# Fitting a nanobody to the mixed surface of a DUF930 protein

This site on a DUF930 domain-containing protein from Nitratireductor indicus posed a mixed chemical problem. Nonpolar helical residues and aromatic rings lay among acidic and basic side chains, so a binder had to cover greasy surface while leaving the charges paired or solvated.

Target sequence: MLRNIAAAIFGAMLLSTPAQAFNTGMKASLMKLDPVTRLEQRCDVAVMETIRHDQNRFNPDRVVAYTFEEPNVDGDEISSHGAAFRSKGHWYRLAFSCKTAPDHIEVLALEYKVGDEIPRDDWKRLNLWK

Starting nanobody: QVQLVESGGGSVQAGGSLRLSCAASGRTSSLEVMAWFRQAPGKERENVAVIGWDGDKTYYAESVKGRFTISRDNAKNTVYLQMNSLKPEDTAVYYCAASEFMSGRYREESVYAYWGQGTQVTVSS

In silico complex, binder last:
């Protein structure tokens, strides 16, 4: 018995959310924001880009810098030991530090550590979107 | 770069319904999050609802949960707020806002770079 099922594959593909990457339109938008907000949002994008570049098992599309604690902001630097990021429909604990130039656009230094996957049962309590 | 125009405000008796629209124009393909805020007389502006770019991700303020529904029509570049079971406490100017970033601070007005001019909703007893 021969069965040809080649046509059934076309409807099963899950579309990934496009990964957010820094671009010229984002710079213009960031310049409309207050400096502290600009720093956090710029660094959220930067950490996603860095993880994506460093570790091909991840394709981050969301970062929440304050999931477990508020980030520390000091001048041109933001750090968090209680962040989270989403990749391929899963959330992971994240710690990072990010320093920019005074314009809060040019990233000068970034370090991160990927932690454990956050159990799905915790997402709603932590305000993490599916 | 992006312009937002609200419509659909007006006056209605308590228990009634209104549907607000927010039409986006310009470089709308870069928008990641859109939201509704409101400001009642003498109060600070507060978040009402948020919708993510794919339309599946939503947030509602507790005071409106179950009564309001945010939705998105990407073909029209328009976000809607369906407001049912309206109460006098819902009386406010309603603002549409948009951001190019999926910040987890989507309830804070400071993360939104683009704003409409607002539309008045008045709910009488």
């Amino acid at each position: 018995m021969l069965r040809n099922i080649a046509a059934a594959i076309f409807g099963a593909m899950l579309l990934s959310t496009p990964a957010q990457a820094f671009n010229t339109g984002m710079k213009a938008s960031l310049m409309k924001l207050d400096p502290v907000t600009r720093l956090e949002q710029r660094c959220d994008v930067a950490v996603m880009e860095t993880i994506r570049h460093d570790q091909n098992r991840f394709n981050p599309d969301r970062v929440v810098a304050y999931t477990f604690e508020e980030p520390n902001v000091d001048g041109d630097e933001i750090s968090s030991h209680g962040a989270a990021f989403r990749s391929k429909g899963h959330w992971y604990r994240l710690a990072f530090s990010c320093k920019t130039a005074p314009d809060h656009i040019e990233v000068l230094a970034l370090e991160y550590k990927v932690g454990d996957e956050i159990p799905r049962d915790d997402w709603k309590r932590l305000n993490l979107w599916k | 770069q992006v312009q937002l125009v609200e419509s659909g405000g007006g006056s209605v008796q308590a228990g009634g319904s209104l549907r607000l629209s927010c039409a986006a124009s310009g470089r709308t393909s870069s928008l990641e999050v859109m939201a509704w805020f409101r400001q009642a007389p003498g109060k600070e502006r507060e978040n009402v609802a948020v919708i993510g770019w794919d339309g599946d991700k939503t947030y509602y303020a507790e005071s409106v949960k179950g009564r309001f529904t945010i939705s998105r029509d990407n073909a029209k570049n328009t976000v809607y707020l369906q407001m049912n079971s309206l109460k006098p406490e819902d009386t406010a100017v309603y603002y549409c806002a948009a951001s190019e970033f999926m910040s987890g601070r989507y309830r804070e007005e400071s993360v939104y770079a683009y704003w409409g001019q607002g539309t008045q909703v008045t709910v009488s007893s």

All structures and binding outcomes here were predicted by computation, and none was measured. Numbering is sequential along each chain and follows no antibody scheme.

In the starting model, the binder's F101 sat against target M26, L30, Q41 and V45, and its R105 paired with target E40 and E70. Binder V50, K57, M102 and Y106 gathered around target W129. Each mutant was compared with the parent sequence, meaning the best design up to that point.

## Around target W129 and R62

Y106I, in CDR3, left predicted binding about the same and was not kept. The tyrosine had lain against target W129 and hydrogen-bonded to it. Isoleucine made no lasting contact, and binder V50 also lost touch with W129, suggesting that these interactions contributed little.

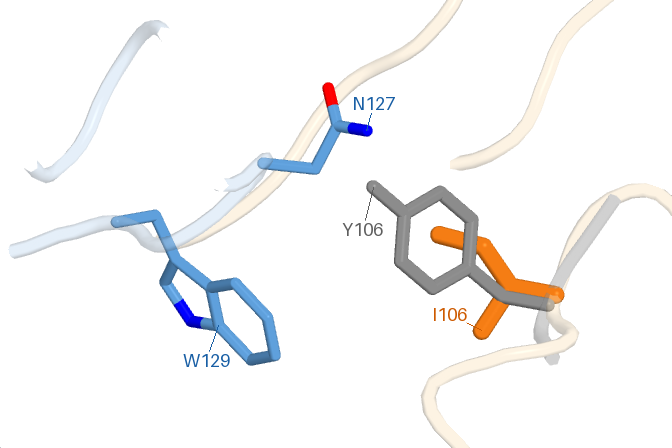
Y106I beside target N127 and W129, with the old side chain gray, the new one orange and target residues blue. Each close-up shows one of several predicted models, with close polar atoms joined by dashes; the description keeps to bonds found in a majority of the models.

The calculation was indifferent to D54E in CDR2, so aspartate stayed. Neither acid engaged the target consistently, and the contact between binder V50 and target W129 again disappeared without evident cost.

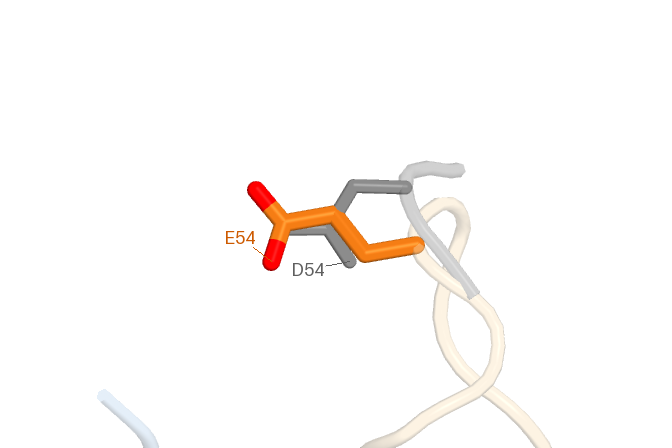
D54E, with no target residue near enough to be drawn.

M102F, in CDR3, was predicted to bind more tightly and became the parent sequence. Both side chains rested against target R62 and W129. With the partners unchanged, the gain plausibly came from fit: a flat, rigid ring can cover guanidinium and indole groups better than a flexible methionine.

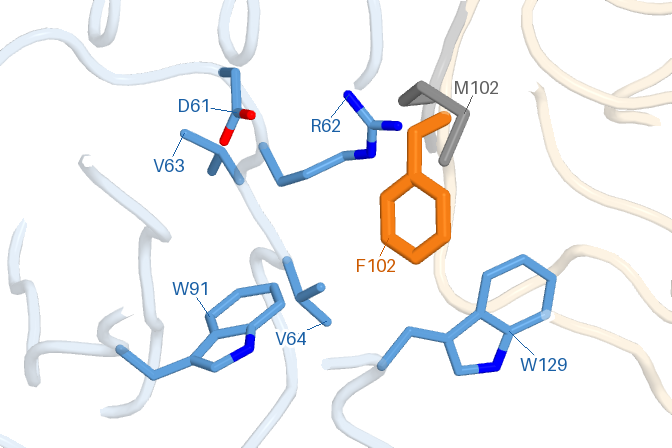
M102F among target R62, V64, W91 and W129.

F102L+A113K was strongly disfavored by the calculation. In the parent, F102 met target R62 and W129, while A113, later in CDR3, touched target S29 and K32. The mutant could not be placed reliably, leaving its contacts unknown. Losing the ring or bringing a lysine near K32 could each have hurt.

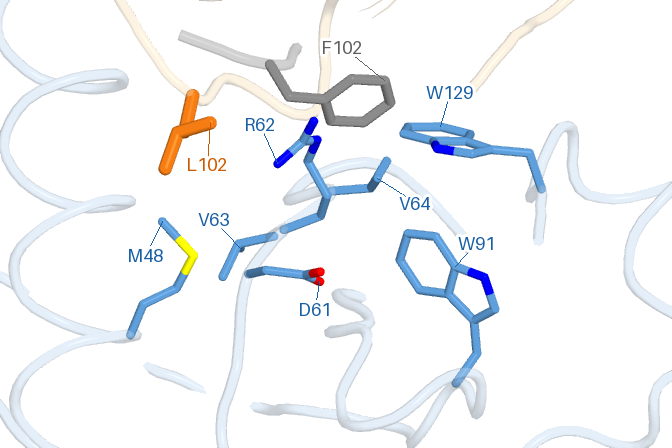
F102L, from F102L+A113K, with target R62, V64, W91 and W129.

F102N+Y112A was predicted to bind far more weakly. Asparagine retained target R62 but lost W129, while position 112 only grazed target L33 before and after. Binder F101 also shifted off target V45, and binder Y106 lost its hydrogen bond to W129. Poorer aromatic packing was a plausible cause, though the two mutations were not separated.

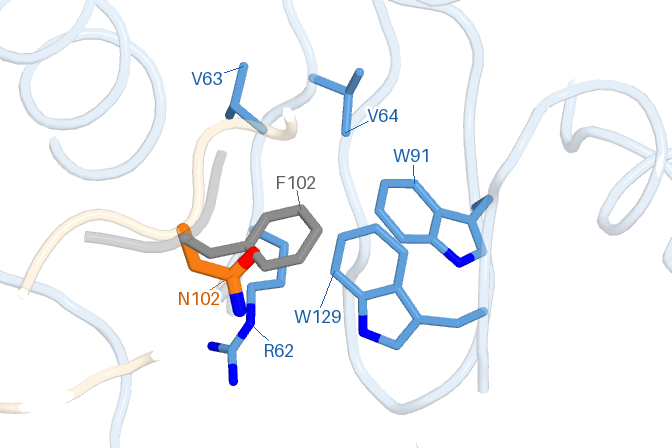
F102N, from F102N+Y112A, near target R62, V64 and W129.

F102G alone was disfavored by the calculation. Glycine offered a backbone hydrogen bond to target R62, which apparently could not replace a ring lying against both R62 and W129. The parent sequence kept F102.

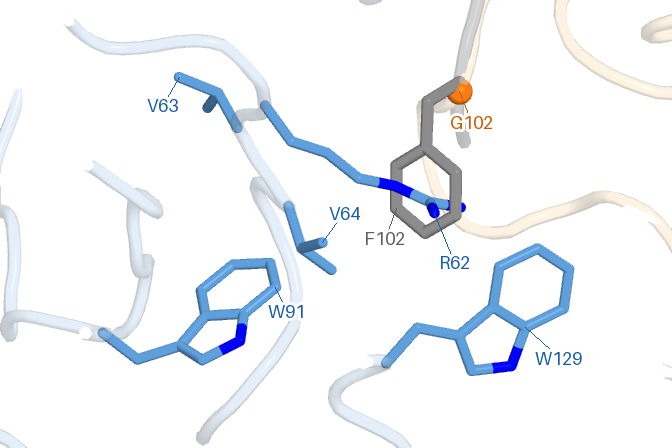
F102G with target R62, V64, W91 and W129.

## CDR3 along target T37, E40 and Y66

For R105S, the prediction was much weaker binding. Arginine had formed salt bridges with target E40 and E70, rested against E40 and Y66, and hydrogen-bonded to Y66 through its backbone. The serine mutant had no dependable docked arrangement. A short, neutral side chain presumably could not serve this acidic patch.

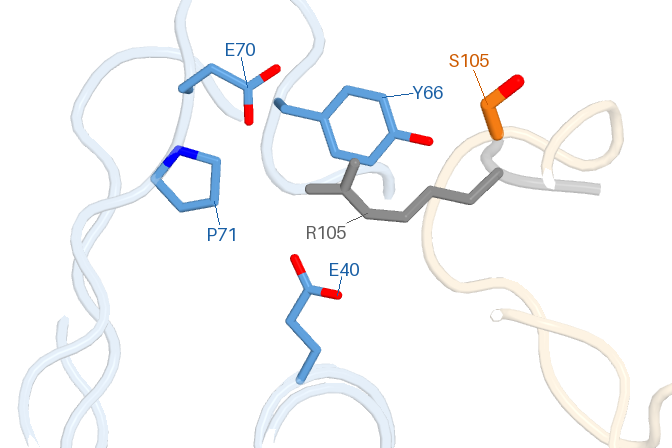
R105S facing target E40, Y66, E70 and P71.

S110Y was predicted to bind more weakly and was dropped. Serine had only brushed target L33, D34 and T37, whereas tyrosine settled against T37. That added contact did not explain the loss, although a bulky ring may suit this polar edge poorly.

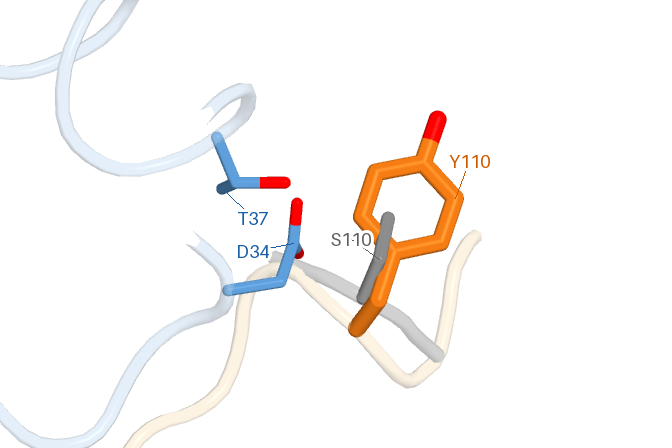
S110Y next to target D34 and T37.

G104L+S110R was favored by the calculation, and both mutations were carried forward. Leucine preserved the glycine's backbone hydrogen bond to target Y66 and added packing against V64, Y66, N127 and W129. Arginine hydrogen-bonded to target T37 and formed a salt bridge with E40.

Nearby, binder S103 gained a hydrogen bond to target Y66, while binder Y106 left W129 and binder R105 stopped packing against E40. Filling a largely nonpolar space and pairing an acid both made chemical sense, but this mutant could not apportion the credit.

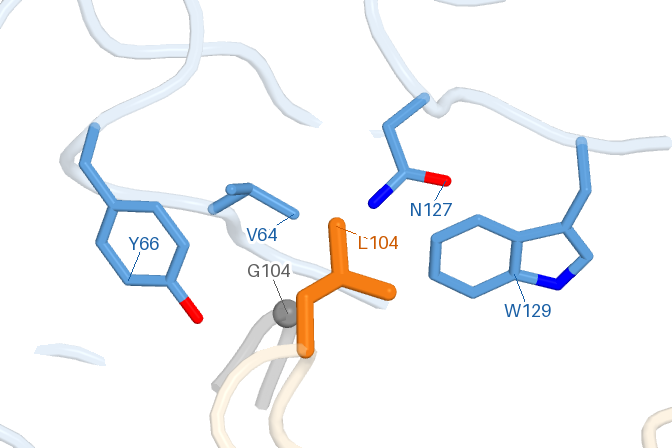
G104L, from G104L+S110R, among target V64, Y66, N127 and W129.

## The CDR2 turn

D54E, made on this new parent sequence, produced no appreciable change in predicted binding and was not retained. Neither side chain held a steady contact, so the extra methylene seemed to reach nothing useful.

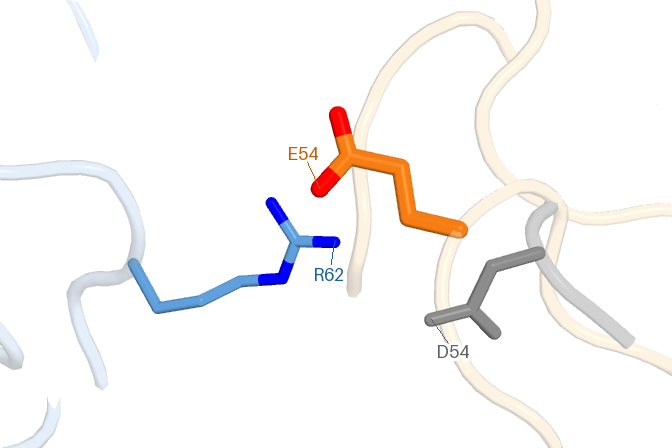
D54E near target R62.

The neighboring mutation G55N was disfavored by the calculation. Neither residue engaged the target, and the mutant even gained contacts elsewhere, including binder F102 with target V64. The contacts therefore gave no explanation. Glycine may have allowed a backbone shape that this turn needed.

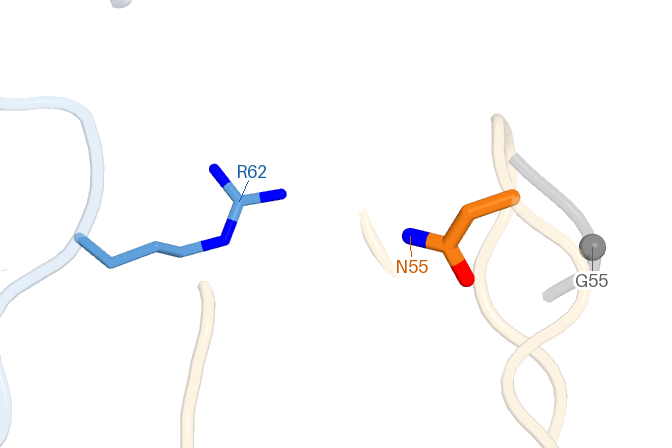
G55N near target R62.

## The target's helical face and the W129 flank

F101W+R110E was predicted to bind far more weakly, and no trustworthy complex emerged. F101 had nestled among target M26, L30, Q41 and V45, and R110 had bonded to T37 and E40. Tryptophan may have been too large, and glutamate may have been repelled by E40. Either or both could have been responsible.

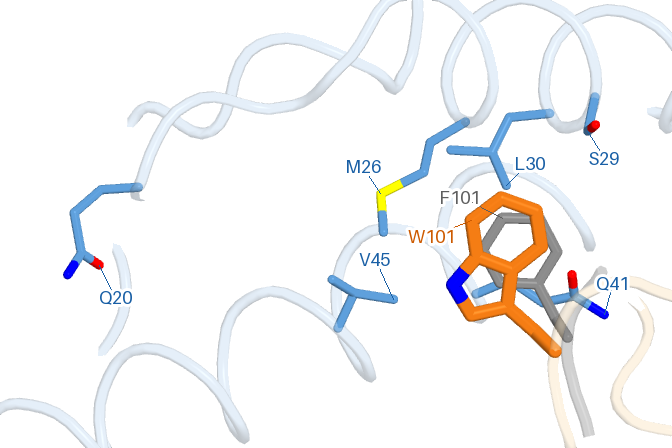
F101W, from F101W+R110E, with target M26, L30, Q41 and V45.

The calculation favored G52L in CDR2, which joined the parent sequence. Where glycine had made no stable contact, leucine leaned against target W129. Binder D54 also gained packing and a hydrogen bond with W129, while at target S29, binder Y114 gained a hydrogen bond and binder E100 lost its packing. Fuller coverage of the tryptophan was the likely benefit.

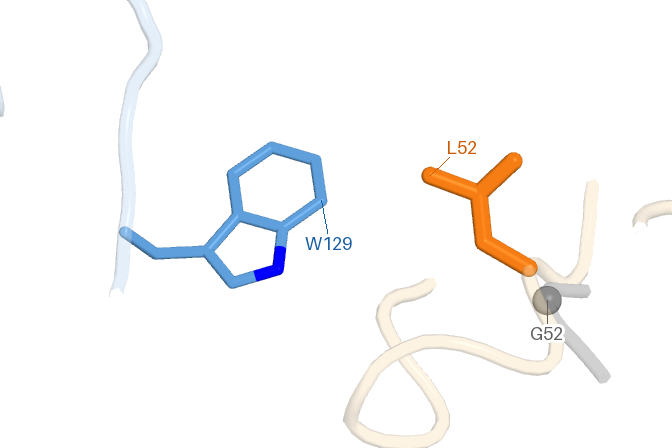
G52L beside target W129.

R110T was heavily disfavored by the calculation. Threonine touched target D34 but gave up the hydrogen bond to T37 and the salt bridge to E40. Farther away, binder L52 lost target W129, F101 lost V45, and R105 lost its backbone bond to Y66. This single mutation suggested that the arginine's reach and charge helped seat the whole interface.

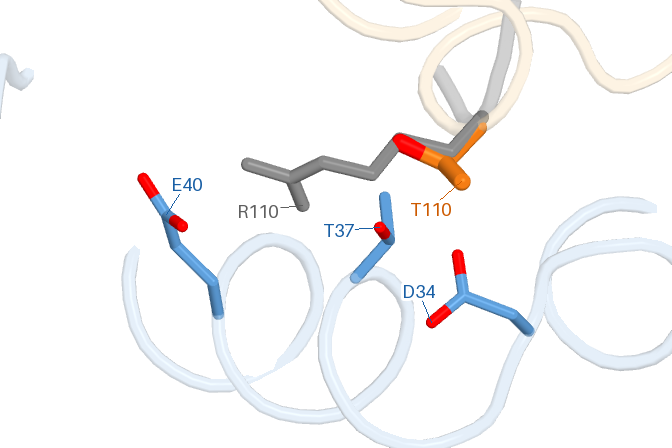
R110T with target D34, T37 and E40.

With F102S, the nanobody was predicted to bind more weakly. Serine merely skimmed target Q20 and R62, where the ring had covered R62 and W129. Binder S103 also lost its bond to target Y66, and binder L104 slipped off N127. As with glycine, a small residue seemed unable to fill this position.

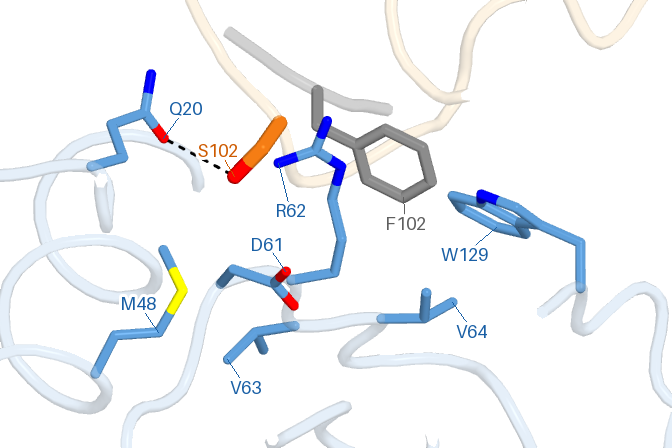
F102S among target Q20, R62, V64 and W129.

F101Y+R110Y was predicted to bind much more weakly and was not adopted. Y101 kept target Q41 and V45 and hydrogen-bonded to D44 and the V63 backbone, but left M26, S29 and L30. Y110 rested on target T37 without the arginine's hydrogen bond or salt bridge. The new polar bonds apparently did not repay these losses, though neither mutation could be blamed alone.

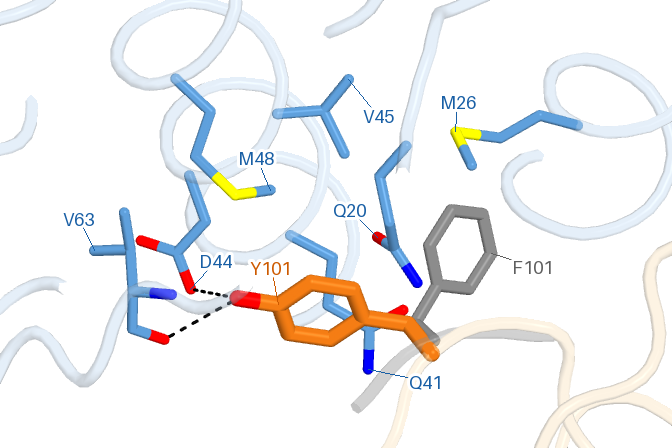
F101Y, from F101Y+R110Y, with target M26, Q41, D44, V45 and V63.

## The interface as a whole

The best design carried G52L+M102F+G104L+S110R. It was predicted to bind far more tightly than the starting nanobody, with a confidently modelled interface.

Final sequence: QVQLVESGGGSVQAGGSLRLSCAASGRTSSLEVMAWFRQAPGKERENVAVILWDGDKTYYAESVKGRFTISRDNAKNTVYLQMNSLKPEDTAVYYCAASEFFSLRYREERVYAYWGQGTQVTVSS

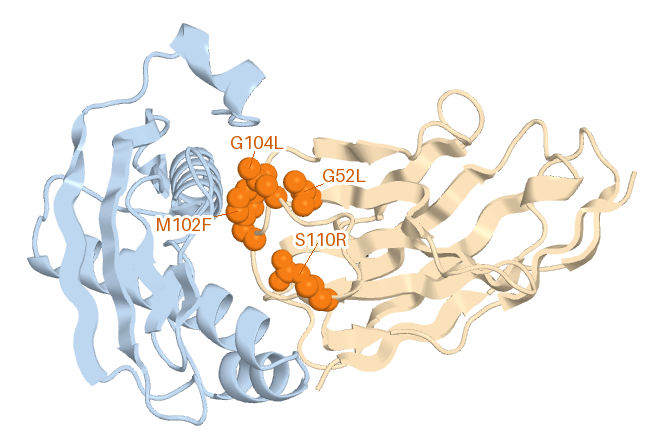
The final complex, with the target pale blue, the binder pale orange and side chains that differ from the start as orange spheres.

The predictions favored nonpolar cover around target W129, supplied by phenylalanine at binder position 102 and leucines at 52 and 104, although L104 was only introduced alongside R110. They also favored long, positive side chains at the acidic patch, with binder R105 paired to target E70 and binder R110 to E40. Binder F101 covered the nonpolar helical patch, but its replacements appeared only in double mutants, so the case for that exact ring was less certain.

The changes to avoid, by these calculations, were small residues at 102, short neutral replacements for either arginine, tyrosine at 110 and asparagine in place of G55. Extra contacts alone did not ensure a predicted gain. The favored design put hydrophobic side chains against the target's rings and arginines within reach of its glutamates.